# Nanobody mutations at the surface of a PepSY domain

The nanobody covered a patch of beta strands and neighbouring loops on a PepSY domain-containing protein from the Rhizobium/Agrobacterium group, where nonpolar valines and prolines lay among polar and charged side chains. All structures and outcomes here were computed, and binding was never measured.

Target sequence: MITEQQAIEAAERFLTHRKYTPWDETSVRVTFSEIKSRPTFVVSAYDAVPPGEEEWMQPPSVPVAYLVDAIGGIVYGIETERGRTVFG

Starting nanobody: EVQLVESGGGVVQPGRSLRLSCAASGFDIYEYFMHWVRQAPGKGLEWIGWILTENFKEYNPSLKSLVTISRDDSTNTLYLQMNSLRAEDTAIYYCARLNGSHLNRDFGYWGKGTLVTVSS

Backbone model:
Amino acid sequence: MITEQQAIEAAERFLTHRKYTPWDETSVRVTFSEIKSRPTFVVSAYDAVPPGEEEWMQPPSVPVAYLVDAIGGIVYGIETERGRTVFG
Amino acid sequence: EVQLVESGGGVVQPGRSLRLSCAASGFDIYEYFMHWVRQAPGKGLEWIGWILTENFKEYNPSLKSLVTISRDDSTNTLYLQMNSLRAEDTAIYYCARLNGSHLNRDFGYWGKGTLVTVSS
């Protein structure tokens, strides 16, 4: 299996290539789950907050989660408040 | 159609525990962040927590030691376990599939709620 740090790097490359909003590095979390029998690192973070805005000032939101295959190290899906999208 | 139905509320004595259920239909809860939210009499909505997987949950820091969110994917049911209940936990409890960051019953999918009254 890849390492947690390798999973974080894969998710960050994915978000960068897709030109998604930069994430708040202090909010990055990694957990392991089997999703439909696929070993997965769930790498999540909140979007970076623009200078002068406080995170706590908004109602609770969910992070964006990147589904990283723990064997191959590719991002195969993404989870948002709108649900799960699985690629390819 | 998406439906959420909470149950398990009632009158309980302080210090007791209670488990609330939320039966979901029209979608699979394992594909979404699912939330518990409560509203005490005369107060605004208070977010309790969300779950995406058993290993990936987040709770309101002020409630973290008192609550546990879990789910049963085979019955499409979300649960809220509450322990050491106090009078201030008296509220209507809702499960929700939120759309965006709004704690507003006009956005997203919400159940009708279940009333918990903690009374000595």

Numbering runs sequentially along each chain, without an antibody scheme. Initially, the binder's CDR1 met the target around V62, P63 and E79 to R84, CDR2 reached the strands bearing R29, S33 and V42, and CDR3 skimmed the edge near E81. Each variant was built on and compared with the best design so far, called the working design.

## The CDR loops around target P63 and E79

The variant with F33L and L52N gave a large predicted loss. Binder F33 in CDR1 had rested against target V62, P63, E79 and T80, and L52 in CDR2 had also leaned on E79. The variant could not be placed reliably, perhaps because losing a ring and a leucine together left too little nonpolar surface there.

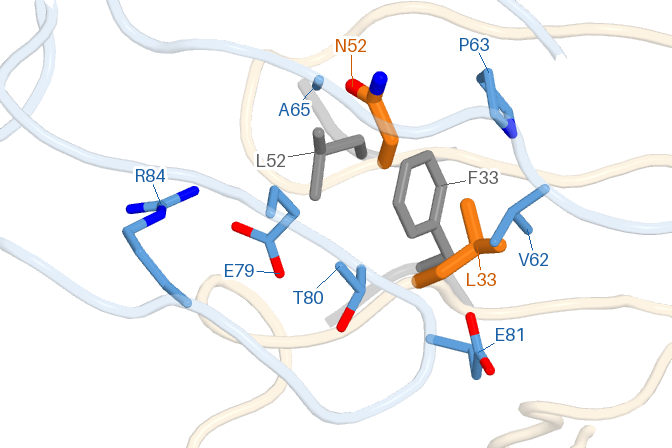
F33L and L52N are overlaid on the earlier pose near target V62, P63 and E79, with old side chains gray, new ones orange and target residues blue. Only one of the repeated predictions is pictured each time, with dashes for its possible hydrogen bonds; a bond that most other predictions lack is treated as absent in the text.

Y30G with F33P also brought a large predicted loss. Binder Y30 had lain against target K36 and made a backbone hydrogen bond to R84. No dependable binding position emerged. Both mutations removed rings, and flexible glycine and rigid proline may also have reshaped CDR1.

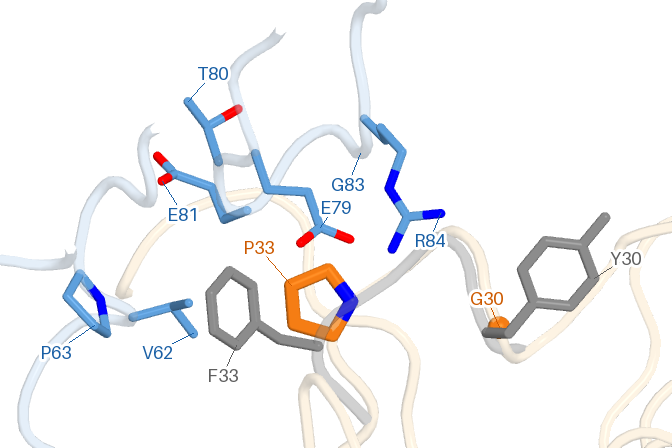
F33P and Y30G are shown with target V62, P63, E79 and R84.

Combining E31S and L98R produced a predicted loss. Binder E31 had hydrogen-bonded to target R84, backbone to backbone, while L98 in CDR3 had grazed target E81. Serine could in principle keep that bond and arginine could pair with E81, so the old contacts did not explain the result, and the new ones were uncertain.

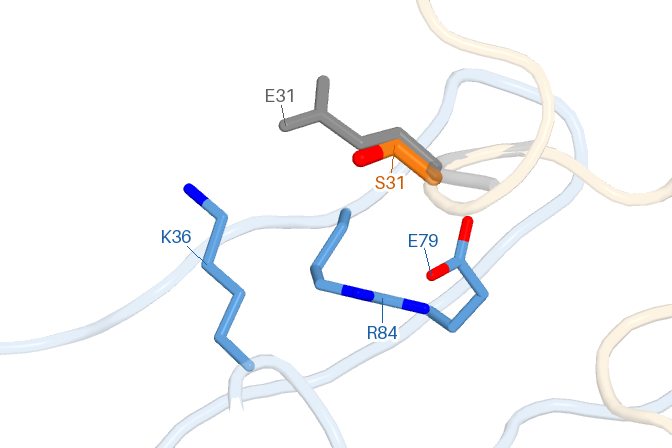
E31S appears beside target K36, E79 and R84.

A large predicted loss followed from F33S and G100P. Serine was probably too small to cover the target's V62 and P63 as the ring had, and proline may have constrained CDR3 where G100 had brushed target E81. The modelled complex was too uncertain to confirm either idea.

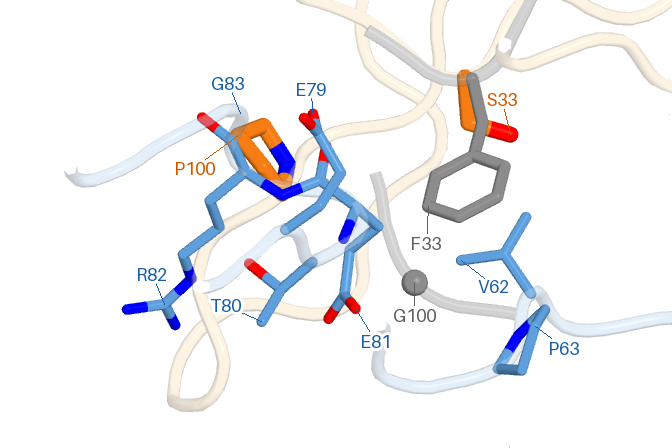
F33S and G100P are laid onto the earlier pose by target V62, P63 and E81.

For F33M with N55V, the prediction was a large loss. Binder N55 in CDR2 had hydrogen-bonded to the backbone of target F32, which a valine side chain cannot do. Methionine kept position 33 hydrophobic but lacked a flat face. Either could have contributed to the lack of a settled binding position.

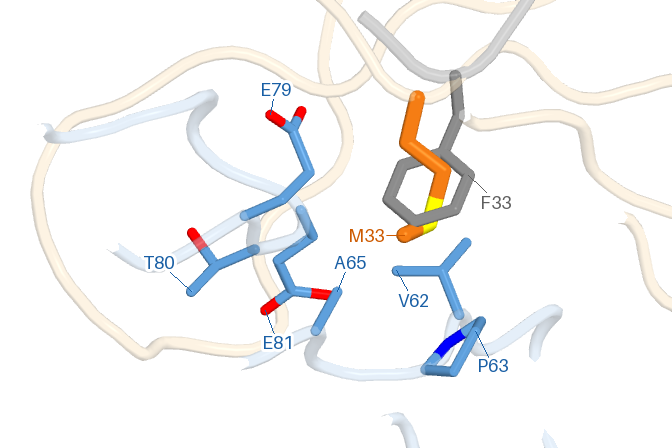
F33M is drawn among target V62, P63, E79 and T80.

N55P and G100A together were a large predicted loss. Even with F33 intact, the binder found no reliable placement. Proline could not supply asparagine's side-chain bond to target F32, and both mutations restricted the backbone, so altered loop shapes were a plausible cause.

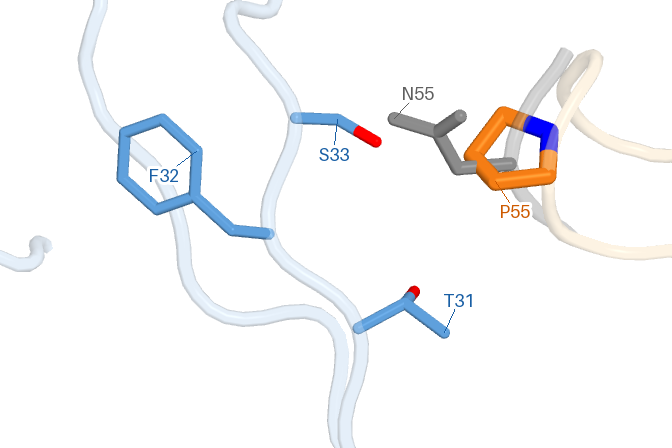
N55P is shown next to target T31, F32 and S33.

Pairing Y32N with F33W led to a large predicted loss. Binder Y32 had covered target R82 and G83, a surface that the shorter asparagine would struggle to span. Tryptophan kept position 33 aromatic but may have been too bulky. With two mutations and no trustworthy new geometry, that remained a guess.

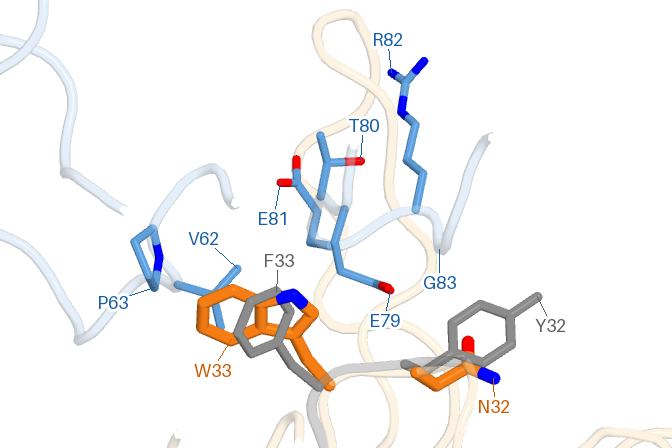
F33W and Y32N are superimposed on the earlier pose near target P63, E79, R82 and G83.

The F56D and G100N variant showed a large predicted loss. Binder F56 in CDR2 had spread across target R29, V42, S44 and P63, whereas G100 had hardly engaged the target. Aspartate might have paired with R29, but burying its charge beside V42 and P63 would probably be costly. Its actual position was unresolved.

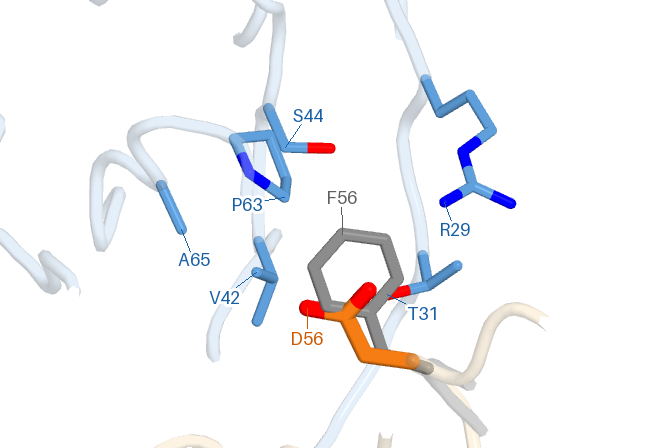
F56D is laid onto the earlier pose with target R29, V42, S44 and P63.

Two histidines, F33H and L98H, resulted in a large predicted loss. Histidine offered a ring at position 33, though a smaller and more polar one that may have suited target V62 and P63 poorly. Binder L98 had made only glancing contact with target E81, and neither new residue could be located with confidence.

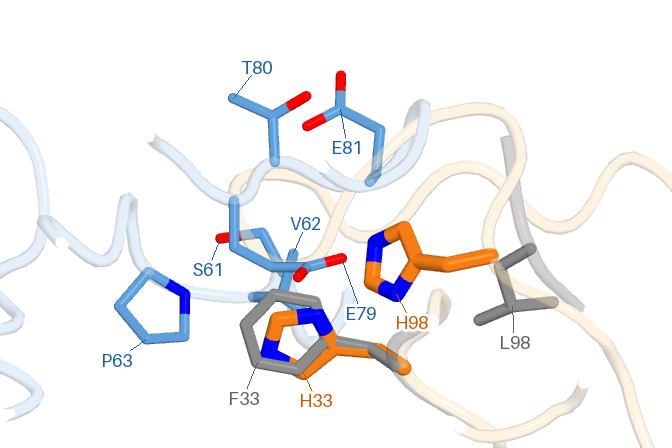
F33H and L98H are overlaid on the earlier pose beside target V62, P63 and E81.

With F33I and S101I, the predicted loss was again large. Binder S101 in CDR3 had only skimmed target P59 and S61, so the more obvious casualty was the ring against target V62 and P63. The complex was poorly defined, and as with leucine and methionine, hydrophobicity alone seemed insufficient at position 33.

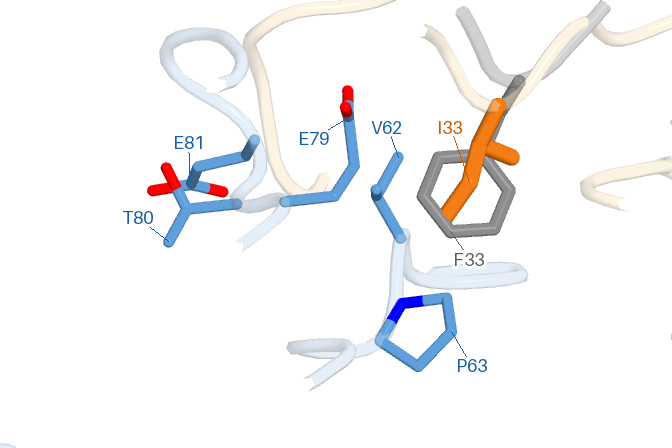
F33I appears with target V62, P63, E79 and T80.

Y32L plus L98N came out as a large predicted loss. Leucine lacked the broad face that binder Y32 had presented to target R82 and G83, and a polar residue at 98 may have unsettled the base of CDR3. No reliable arrangement was found, and the starting nanobody remained the working design.

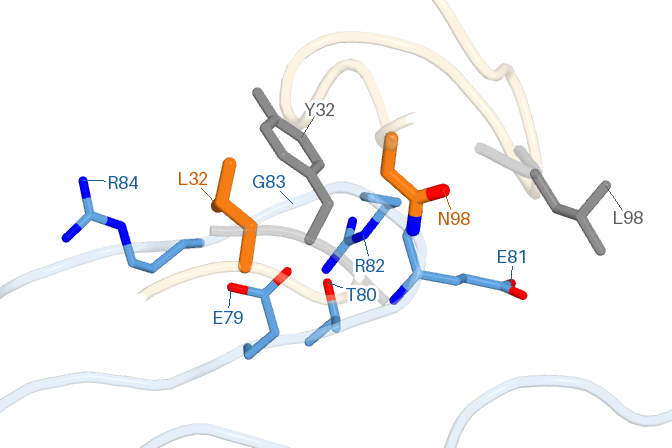
Y32L and L98N are shown by target E81, R82 and G83.

## The strand at target S33 and the CDR3 edge

N55E with N99D delivered a predicted gain. Binder N55's hydrogen bond to the backbone of target F32 gave way to one from E55 to target S33. In CDR3, D99 grazed target E81 just as N99 had, while framework W47 lost its contact with target P60.

Glutamate reaches farther than asparagine and is a good acceptor for a serine hydroxyl, so the new bond was a plausible explanation, although N99D could also have contributed. Both mutations were carried into the working design.

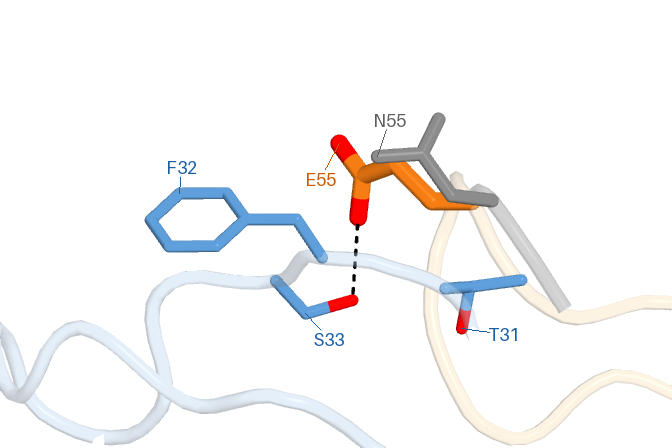
N55E is drawn alongside target T31, F32 and S33.

Adding L98K and G100L caused a large predicted loss. Binder K98 only brushed target P59 and E81, but L100 pressed against E81 more fully than glycine had, and W47 regained target P60. These added contacts did not account for the loss. One possibility was that CDR3 depended on leucine and glycine for its own shape.

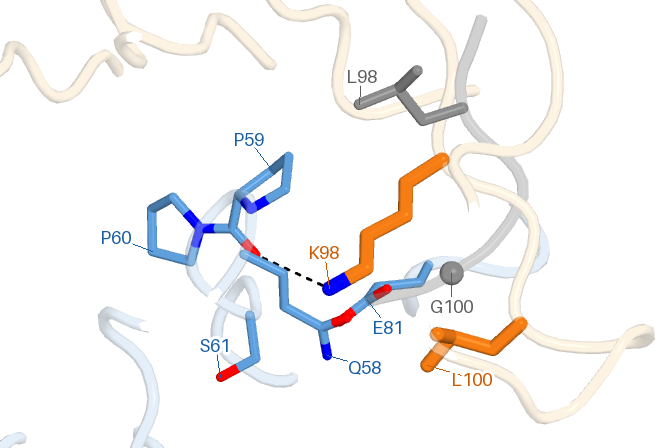
G100L and L98K appear near target P59, P60 and E81.

T53I and S101T amounted to a predicted loss. Binder T53 in CDR2 had sat against target S33 and hydrogen-bonded to it, whereas I53, with no hydroxyl, made only faint contact with T31, S33 and V42. Binder S101 rested on target P59 in the working design, but T101 merely skimmed P59 and E81. Loosening at either site could have been responsible.

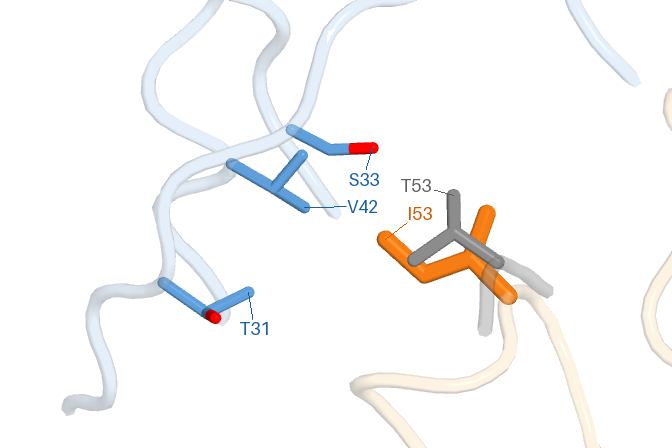
T53I is shown facing target T31, S33 and V42.

The prediction for L98T with S101G was a large loss. Glycine removed the side chain at a position that had met target P59, and threonine replaced a leucine only marginally in touch with target E81. The binder's placement became uncertain, possibly because CDR3 was less well supported.

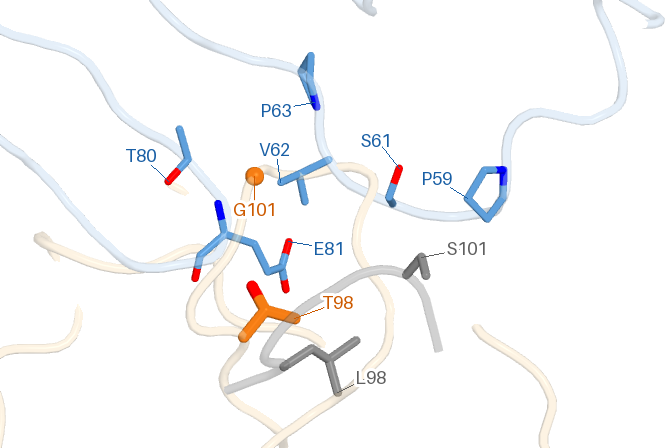
S101G and L98T are superimposed on the earlier pose near target P59 and E81.

## CDR1 and CDR2 between target R84 and V42

E31Y together with S101L gave a large predicted loss. Binder E31 had bonded to target R84 through its backbone, a bond that a larger side chain would not directly improve, and S101 had fitted against target P59. Extra bulk may have displaced either loop, but the new contacts were too uncertain to tell.

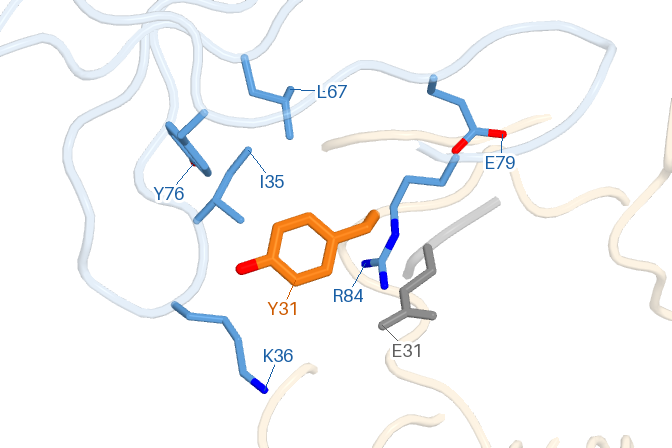
E31Y is drawn with target K36, Y76, E79 and R84.

A large predicted loss also accompanied E31W and F33R. Arginine might have been attracted to target E79, but it put a flexible, charged group where a ring had covered V62 and P63. Tryptophan meanwhile added bulk beside the backbone bond to target R84. Either could have disrupted the fit, and no convincing complex emerged.

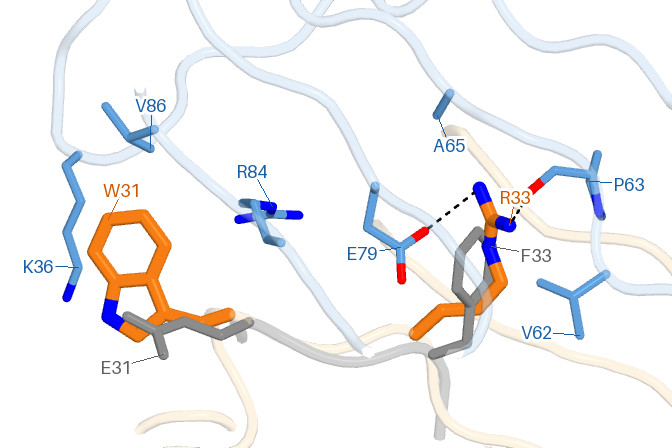
F33R and E31W appear among target K36, V62, P63, E79 and R84.

F33Y and F56L yielded a predicted gain. Binder Y33 kept the ring's contacts with target V62, P63, E79 and T80 and added a hydrogen bond to the backbone of P63. L56 only lightly met target R29, T31, V42 and S44, giving up the closer fit of F56. Nearby, binder E55 settled against target T31, while T53 lost its hydrogen bond and close contact with S33.

Tyrosine seemed the likelier contributor, since it preserved phenylalanine's shape while offering a hydroxyl to a backbone carbonyl, but neither mutation was tested alone. Both joined the working design.

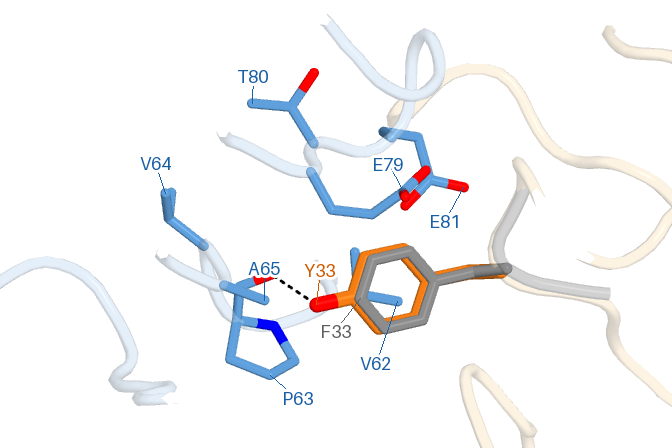
F33Y is shown with target V62, P63, E79 and T80.

T53S with L56A registered a large predicted loss. Binder T53 had by then only grazed target S33, and L56 had lain loosely over R29, T31, V42 and S44. Such light contacts did not readily explain why the binder could no longer be placed reliably. Trimming both may have left CDR2 too little bulk to cover the strands.

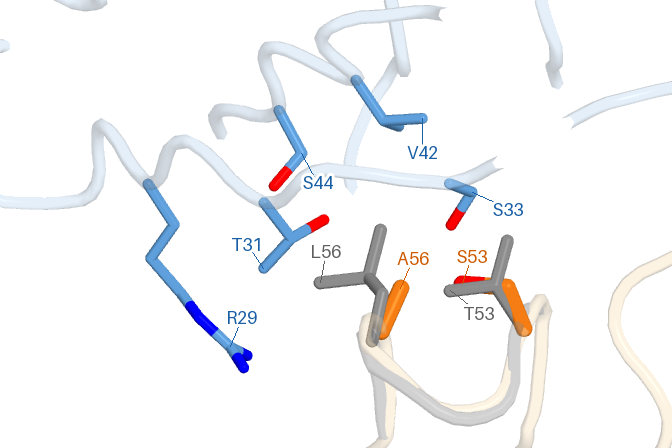
L56A and T53S are laid onto the earlier pose beside target R29, S33 and V42.

## The interface as a whole

The best design overall carried F33Y, N55E, F56L and N99D. It represented a large predicted gain over the start, and its interface was modelled with confidence.

Final nanobody: EVQLVESGGGVVQPGRSLRLSCAASGFDIYEYYMHWVRQAPGKGLEWIGWILTEELKEYNPSLKSLVTISRDDSTNTLYLQMNSLRAEDTAIYYCARLDGSHLNRDFGYWGKGTLVTVSS

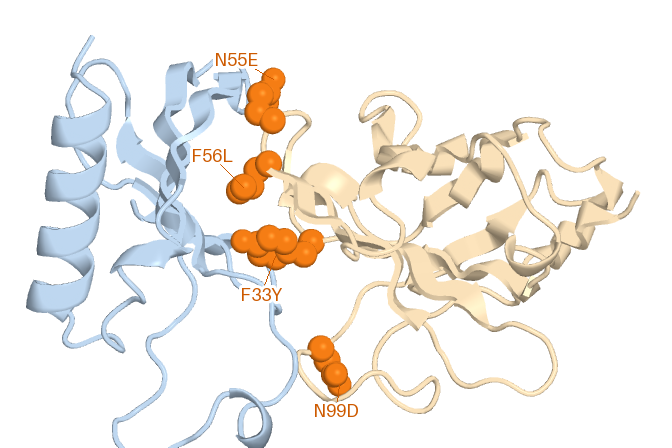
The whole final complex is shown with the target pale blue, the binder pale orange and side chains that differ from the start as orange spheres.

The predictions favored an interface built around CDR1, with a six-membered aromatic ring at binder position 33 over target V62, P63, E79 and T80, preferably a tyrosine able to bond to the P63 backbone. Every other replacement there appeared in a large predicted loss, though always with a second mutation. Binder Y30 and Y32 supplied flat surfaces for target K36, R82 and G83, while E31 lay against R84 and held it through the backbone.

In CDR2, the favored arrangement kept W50 against target V62 and P63 and L52 against E79, with a hydrogen-bonding side chain at 55, glutamate in the best design, reaching target S33. Threonine at 53 and a sizeable hydrophobic residue at 56 completed it. CDR3 touched the target little and accepted N99D, yet every variant altering L98, G100 or S101 was a predicted loss. The predictions therefore favored leaving those residues alone, and argued against stripping rings from CDR1, introducing proline into the binding loops, or making position 56 tiny or charged.